Designing a nanobody against a DUF4871 domain-containing protein

The target was a DUF4871 domain-containing protein from Bacillales, possibly just one domain of it, and the binder was a nanobody.

Target sequence: MKKIILCLFLIGMLVGCSEKTETVKKEDWEVSPTFNIPVTFGDGTKGEYVLVGEEGRIGFLVGSGKEGEAEAQPIIAGKGNKYMWHFWGEKEEFEGNLKVVGINEKGEEYKVLIKDMGMSNNDKVWEYPNVGISPNNGADTHVPSGMEFPTEGLWKLNVYIGDKLFGEIIVNVEES

Starting nanobody: EVQLVESGGGLVQAGGSLRLSCVASGITSTSDYLAWYRQPPGNERDWVATIFGSDPFIADSVKGRFTVSRDNAKNTLYLQMNSLEPEDTATYYCWDMSRNIWGQGTLVTVSS

Predicted structure:
């Protein structure tokens, strides 16, 4: 999406340098950036994972670190997949359940976490019990997850640990 | 009622190996999220390994020495521990993260 410059925020600039539109969804939502984290695989070799989110705070795995496969993989509507969450913060911030609220462009809230991510169970849930402290890949804790988004478009994920907002991530979900 | 029972702990010399088992009973379906934690004497419980579906995740401190696996037909989670060091001395617990159930633990003592 291309911004039409109008005002504001590019604060040190004249008003005419900013784009502004009344279409709240498109103005307020930008896909979260990707960033890489160094990893050591189980066989001892080194590589990188590609995460989407806020570097130094929150992200989930969208790309393998294998040579030639470092790119972020698309998230596809209606297709459940495994996504590993990584969190950076103080130990006290990891007390409680992991809750993820998916919000589509219409502002509708959906469960996106797959219960148990089992081969036979695709029920969606708001939350996983107990985040726990499992430092991994340089993160202060990590949580494997299954997620599925019902429709394409922009989705905001509001992420809570212990009923406190930890962060938010905006992703683009592609048509299946 | 679901119960987890760890076994396979004991006294072993440094450099040795042990395989821990965690058998789940009273279950009607296999859990996707299973983990091993350990609690060294006088310390907090530390993460060791997780298996999510069939994908293993291993803590940095034991990568290359420990592996985690499961046998769904036996409802058993395994931890293979090789090249044991005195610092591996701890009570080892399995955790069914999906059900939030812990086992009672099995003691591993590594002597120098």
């Amino acid at each position: 999406m291309k911004k039409i410059i109008l005002c504001l925020f590019l604060i040190g600039m004249l008003v005419g340098c900013s784009e502004k539109t009344e279409t709240v969804k498109k103005e307020d939502w930008e896909v979260s950036p990707t960033f890489n984290i160094p990893v050591t695989f189980g066989d001892g070799t080194k590589g990188e994972y590609v995460l989407v989110g806020e570097e130094g705070r929150i992200g989930f795995l969208v790309g393998s670190g294998k040579e030639g496969e470092a790119e972020a993989q698309p998230i596809i509507a209606g297709k459940g997949n495994k996504y590993m969450w990584h969190f950076w913060g103080e130990k006290e911030e990891f007390e409680g359940n992991l809750k993820v609220v998916g919000i589509n462009e219409k502002g509708e809230e959906y469960k996106v976490l797959i219960k148990d991510m089992g081969m036979s169970n695709n029920d969606k849930v708001w939350e996983y019990p107990n985040v726990g402290i499992s430092p991994n890949n340089g993160a202060d804790t990590h949580v494997p997850s299954g997620m599925e988004f019902p429709t394409e478009g922009l989705w905001k994920l509001n992420v809570y640990i212990g009923d406190k907002l930890f962060g938010e991530i905006i992703v683009n979900v592609e048509e299946s | 009622e679901v119960q987890l029972v760890e076994s396979g702990g004991g006294l072993v010399q440094a450099g040795g190996s042990l395989r821990l088992s965690c058998v789940a009973s009273g279950i009607t379906s296999t859990s996707d999220y299973l983990a091993w934690y350990r609690q060294p004497p006088g310390n907090e419980r530390d993460w060791v390994a997780t298996i999510f579906g069939s994908d293993p995740f291993i803590a940095d401190s034991v990568k290359g020495r420990f592996t985690v696996s499961r046998d769904n037909a036996k409802n058993t989670l395994y931890l293979q521990m090789n090249s044991l060091e005195p610092e591996d001395t701890a009570t080892y617990y399995c955790w069914d993260m999906s059900r939030n159930i812990w086992g009672q633990g099995t003691l591993v003592t590594v002597s120098s």

On the target, the site combined strand residues, including Lys82, Met84 and His142 through Gly146, with loop residues around Lys115 to Met119 and Glu127 to Asn137. Numbering ran sequentially along each chain, with no antibody scheme. Every structure and binding outcome here came from prediction, and nothing was measured.

At the start, the nanobody's CDR1 laid Asp32 against the target's Asp116, and Tyr33 against Tyr128 and Pro144. From CDR2, Phe52 and Phe57 flanked that target proline, while Asp55 formed a salt bridge with Lys82. Framework Trp47 covered the target's Ser134 to Asn136 and His142, and Trp95 of CDR3 met Asn130. Each candidate was built from the best design so far, the incumbent, and compared with it. All mutations were in the nanobody.

The first candidate changed aspartate 32 to tryptophan in CDR1, which was computed to be strongly favorable. The aspartate had touched only the target's Asp116, an awkward pairing of like charges. Tryptophan kept that neighbor and reached Lys115 and Tyr128 as well, while the binder's Thr30 picked up Met119 and its Met97 picked up Pro129. Replacing a likely repulsion with a broad packing surface plausibly explained the gain. This became the incumbent.

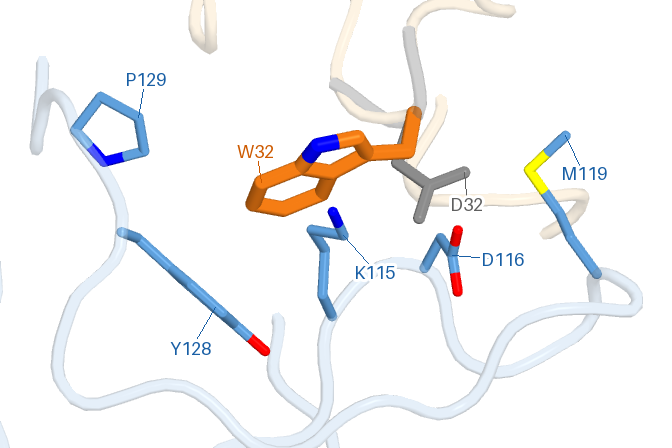
Aspartate 32 to tryptophan, with the old binder laid onto the new pose, the old side chain gray, the new one orange, and target residues including Lys115, Asp116 and Tyr128 blue. Throughout, dashed lines are the polar contacts of just the one model drawn; a bond that most other predictions lack is treated as absent in the text.

Tryptophan 32 to histidine came next, together with aspartate 55 to tyrosine in CDR2. The pair was computed to be unfavorable. Histidine hydrogen-bonded to the target's Asp116 but no longer reached Lys115 or Tyr128. Tyrosine lay against the target's Lys82 and Met117, with no charge to sustain the salt bridge, and the binder's Met97 came off the target loop. Either mutation could have been responsible, and neither was kept.

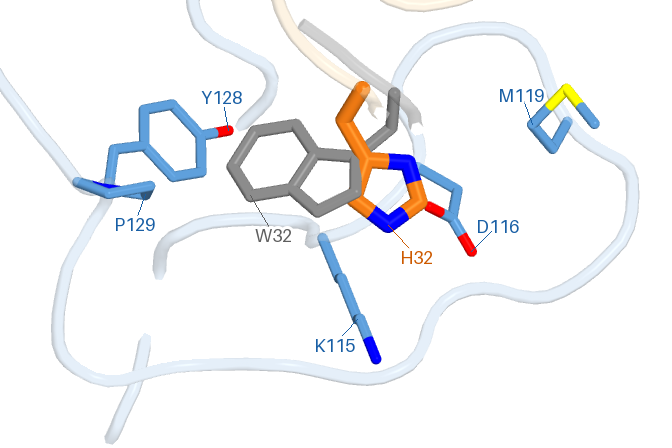
Tryptophan 32 to histidine near target Lys115, Asp116 and Tyr128.

Phenylalanine 52 to aspartate, alone in CDR2, was computed to be strongly unfavorable. The ring had rested on the target's Tyr128, Pro144 and Ser145, and without it the complex could not be placed reliably. There were therefore no new contacts to interpret, but a short, charged side chain was probably a poor substitute on that largely nonpolar patch. Phe52 stayed.

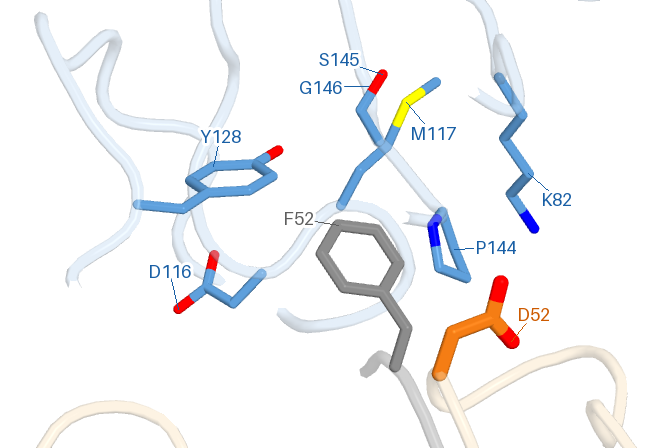
Phenylalanine 52 to aspartate, laid onto the earlier pose beside target Tyr128, Pro144 and Ser145.

In CDR3, serine 98 to tryptophan was paired with asparagine 100 to glycine, and the result was computed to be favorable. Serine had only grazed the target's Pro129, whereas tryptophan packed against both Pro129 and Lys115. Glycine gave up most of the asparagine's contact with the target's Asn130. An indole suits a proline ring and the hydrocarbon stretch of a lysine, although the two mutations were not separated. Both entered the incumbent.

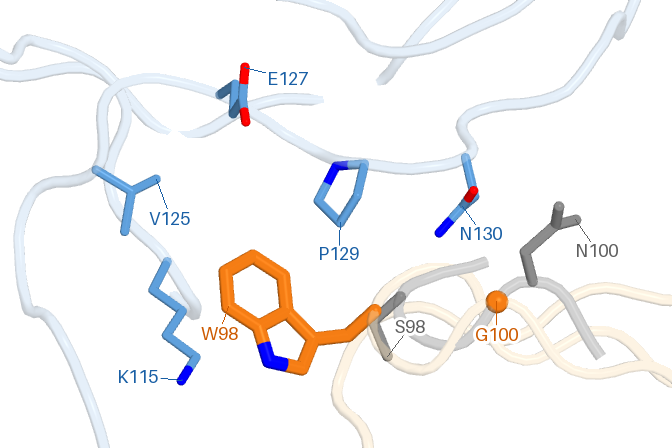
Serine 98 to tryptophan and asparagine 100 to glycine near target Lys115, Pro129 and Asn130.

For tryptophan 32 to tyrosine, the computed effect was about neutral. Tyrosine kept the target's Asp116 and traded Lys115 and Tyr128 for Met117, while the binder's Trp98 gained a backbone hydrogen bond to Asn130. Apparently another large aromatic could serve here through different neighbors. The incumbent retained its tryptophan.

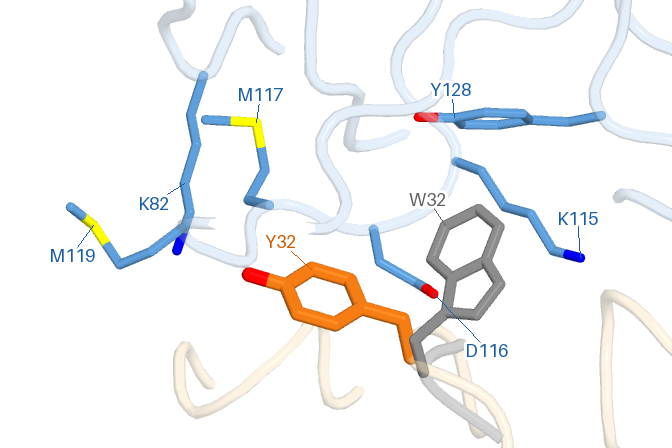
Tryptophan 32 to tyrosine among target Lys115, Asp116, Met117 and Tyr128.

Another candidate combined glycine 53 to arginine and phenylalanine 57 to valine in CDR2 with methionine 97 to leucine and glycine 100 to asparagine in CDR3. It was computed to be very unfavorable. Valine lost the ring's packing on the target's Met84 and Pro144. Leucine kept the backbone hydrogen bond to Asn130 but lacked methionine's reach to Tyr128, Pro129 and Val131. Arginine merely brushed the target, and asparagine settled against Asn130. Thinner packing in two places was a plausible cause, and the set was dropped.

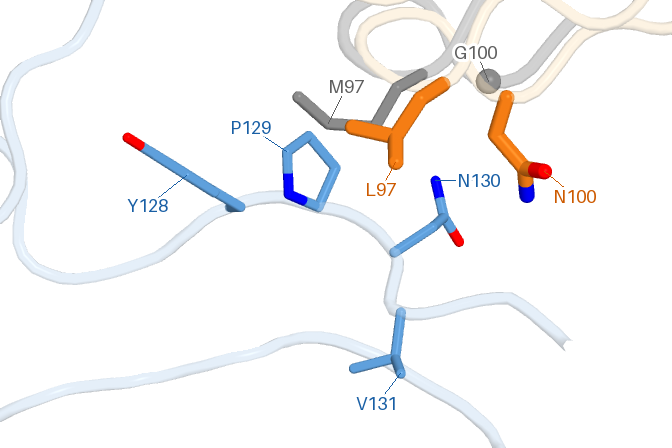
Methionine 97 to leucine and glycine 100 to asparagine along target Tyr128 to Val131.

Isoleucine 58 to valine in CDR2 was computed to make little difference. Both side chains only skimmed the target's Asn136, so removing a methyl group probably mattered little. A hydrogen bond from the binder's Tyr37 to the backbone of target Ile133 disappeared, while the binder's Met97 gained contact with Asn130. The incumbent stood.

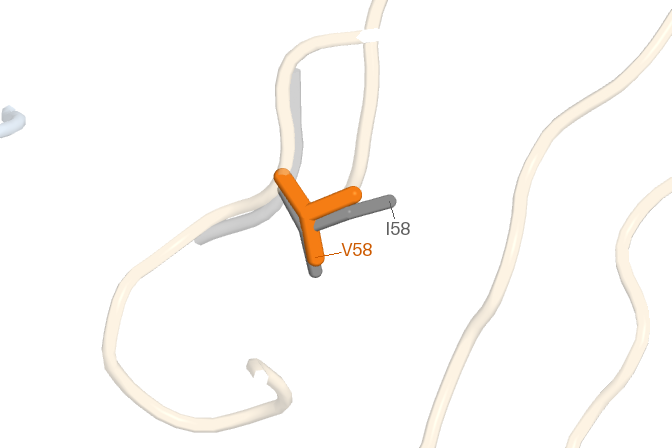
Isoleucine 58 to valine, with no target residue close enough to be drawn.

Glycine 53 to asparagine, in the same loop, was computed to be roughly neutral. Glycine had been at the fringe of the target's Met119, and asparagine leaned on Met117. There was evidently room for a side chain, but the added contact brought no predicted advantage, so glycine remained.

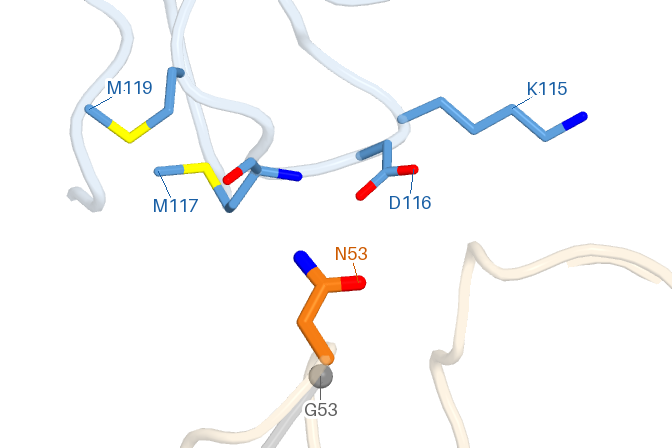
Glycine 53 to asparagine near target Met117 and Met119.

Tryptophan 95 to phenylalanine, with glycine 100 to proline, was computed to be unfavorable. Both new CDR3 residues touched the target's Asn130, as the tryptophan had, though the binder's Met97 lost Pro129. Those contacts did little to explain the result. A smaller ring or a stiffer backbone might have disturbed the loop, and neither mutation was adopted.

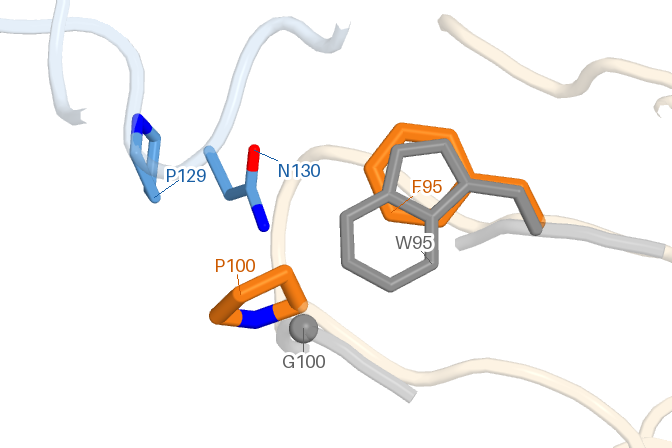
Tryptophan 95 to phenylalanine and glycine 100 to proline beside target Pro129 and Asn130.

On its own, tryptophan 95 to threonine was computed to be unfavorable. Threonine made no consistent contact where the indole had met the target's Asn130, and the binder's Met97 let go of Tyr128, Pro129 and Val131. Since Met97 had also lost contact in the phenylalanine candidate, Trp95 perhaps helped hold CDR3 against the target. It was retained.

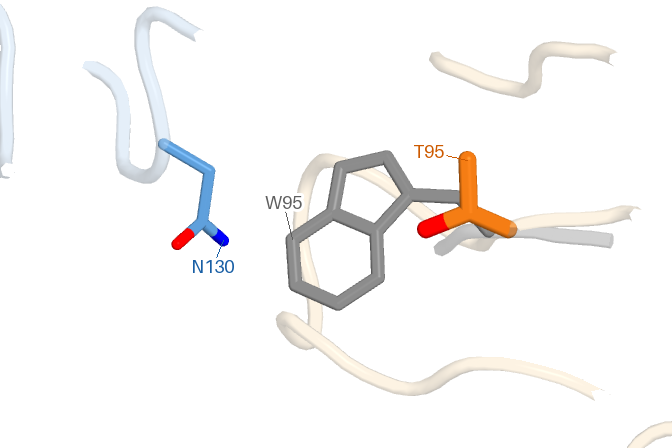
Tryptophan 95 to threonine beside target Asn130.

Tyrosine 33 to methionine, phenylalanine 52 to isoleucine, aspartate 55 to serine and arginine 99 to leucine together spanned all three CDRs. The outcome was computed to be markedly unfavorable. Methionine touched the target's Tyr128 in place of Pro144, and isoleucine held Pro144 but lost Tyr128 and Ser145. Serine gave up the salt bridge to Lys82, while leucine lost arginine's faint contact with Asn130. The blame could not be divided among them, and the incumbent was unchanged.

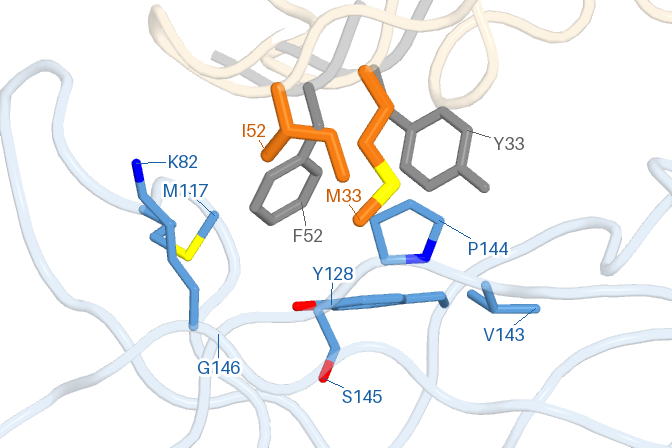
Phenylalanine 52 to isoleucine and tyrosine 33 to methionine near target Tyr128, Pro144 and Ser145.

The next candidate carried tyrosine 33 to threonine, phenylalanine 52 to valine, aspartate 55 to asparagine and glycine 100 to aspartate. It was computed to be strongly unfavorable, and no trustworthy pose emerged. The mutations removed rings that had packed on the target's Pro144, neutralized the partner of Lys82, and put a charge where glycine had grazed Asn130. Any of these might have contributed, and none went forward.

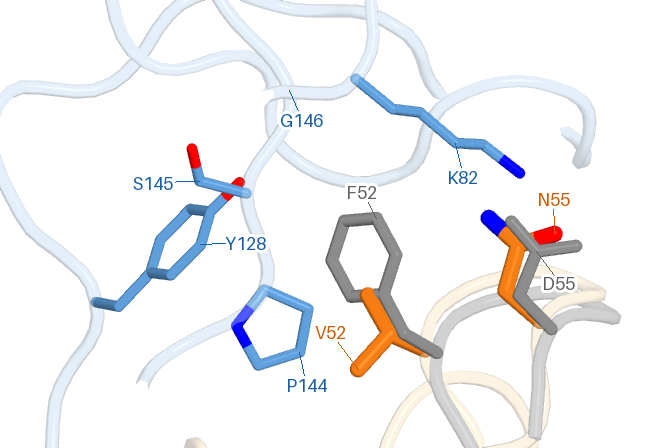
Phenylalanine 52 to valine and aspartate 55 to asparagine, laid onto the earlier pose near target Lys82, Tyr128 and Pro144.

Serine 31 to leucine and tyrosine 33 to tryptophan in CDR1 were then joined with methionine 97 to glutamine and glycine 100 to asparagine in CDR3. This combination was computed to be favorable. Where tyrosine had met the target's Pro144, tryptophan spread over Tyr128, Pro129 and Val143. Glutamine gave up methionine's packing but kept its main-chain hydrogen bond and added bonds to the backbone of target Asn130 and Val131. Asparagine regained contact with Asn130, and residue 31 stayed clear of the target. The indole may have taken over the packing while the amide satisfied exposed backbone groups, though no mutation was isolated. The whole set entered the incumbent.

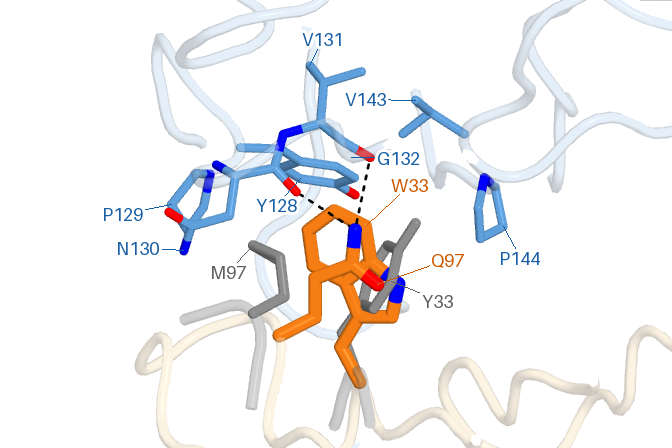
Methionine 97 to glutamine and tyrosine 33 to tryptophan near target Tyr128 to Val131 and Val143.

Tryptophan 32 to tyrosine returned, now with glutamine 97 to alanine, and the pair was computed to be highly unfavorable. Tyrosine moved toward the target's Met117 and Met119, losing the packing and backbone hydrogen bond at Lys115. Alanine lost all of glutamine's hydrogen bonds and only brushed the target's Pro129. The tyrosine's earlier neutrality pointed toward position 97, though that comparison had used a different incumbent. Both mutations were discarded.

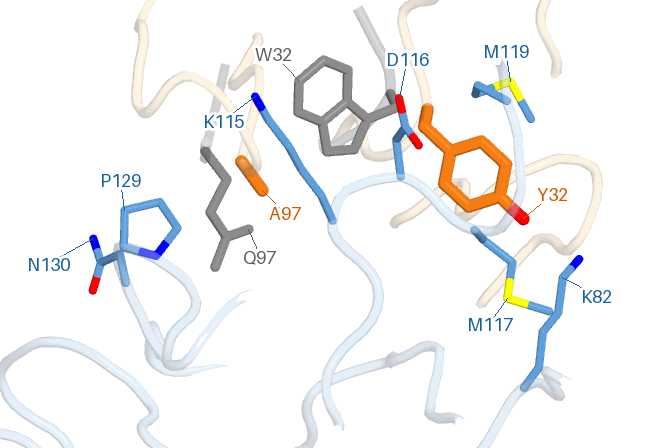
Tryptophan 32 to tyrosine and glutamine 97 to alanine near target Lys115, Met117, Pro129 and Asn130.

Threonine 30 to isoleucine in CDR1 accompanied phenylalanine 52 to leucine, glycine 53 to isoleucine and phenylalanine 57 to tyrosine in CDR2. The candidate was computed to be very unfavorable. The isoleucines added packing around the target's Met117 and Met119, and tyrosine preserved the contacts with Met84 and Pro144. Leucine, however, kept only Pro144 of Phe52's partners, and the binder's Trp32 lost its hydrogen bond to Lys115. The result fitted the other replacements of Phe52 without proving that cause, and the incumbent held.

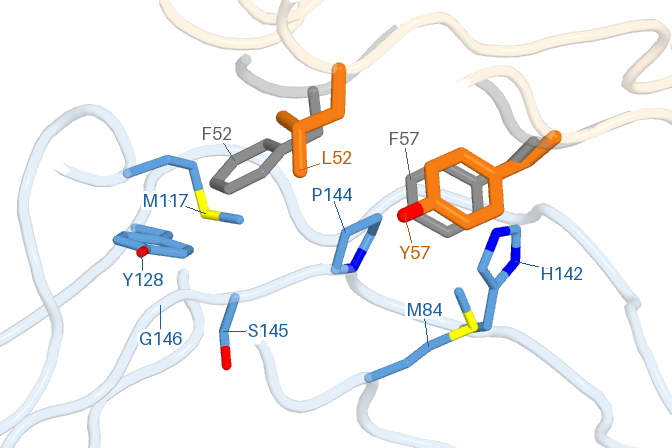
Phenylalanine 52 to leucine and phenylalanine 57 to tyrosine near target Met84, Tyr128 and Pro144.

The best design overall thus differed from the start by Leu31, Trp32, Trp33, Gln97 and Trp98, with position 100 back at its original asparagine. It was computed to be far more favorable than the starting nanobody, and its interface was predicted with confidence.

Final nanobody: EVQLVESGGGLVQAGGSLRLSCVASGITSTLWWLAWYRQPPGNERDWVATIFGSDPFIADSVKGRFTVSRDNAKNTLYLQMNSLEPEDTATYYCWDQWRNIWGQGTLVTVSS

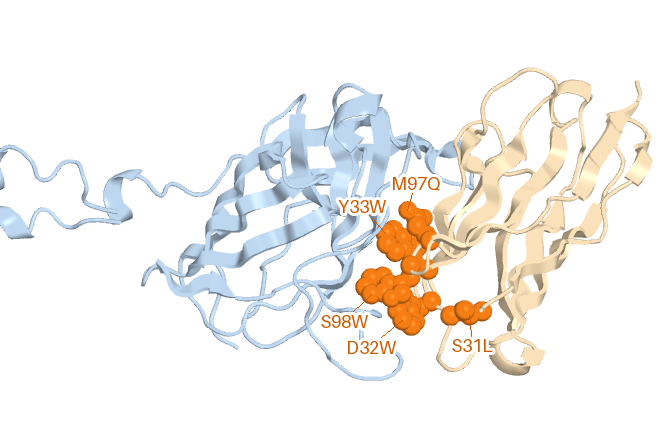
The final complex, with the target pale blue, the binder pale orange and the side chains that differ from the start as orange spheres.

For this target, the predictions favored broad aromatic packing with a few well-placed polar partners. The clearest single-mutation evidence supported a large aromatic at binder position 32 beside the target's Asp116, phenylalanine at 52 over Tyr128 and Pro144, and tryptophan at 95 against Asn130. Combined mutations supported tryptophans at binder positions 33 and 98 around the target's Pro129, and glutamine at 97 for the backbone of Asn130 and Val131. The best design also kept Trp47, Phe57 and the salt bridge from Asp55 to the target's Lys82, none of them tested alone.

The predictions argued against aspartate at binder positions 32 and 52 and a small residue at 95. Every candidate that put an aliphatic residue at 52 or removed the charge at 55 also fared worse, always alongside other mutations. Modest changes at binder positions 53 and 58 offered no predicted gain.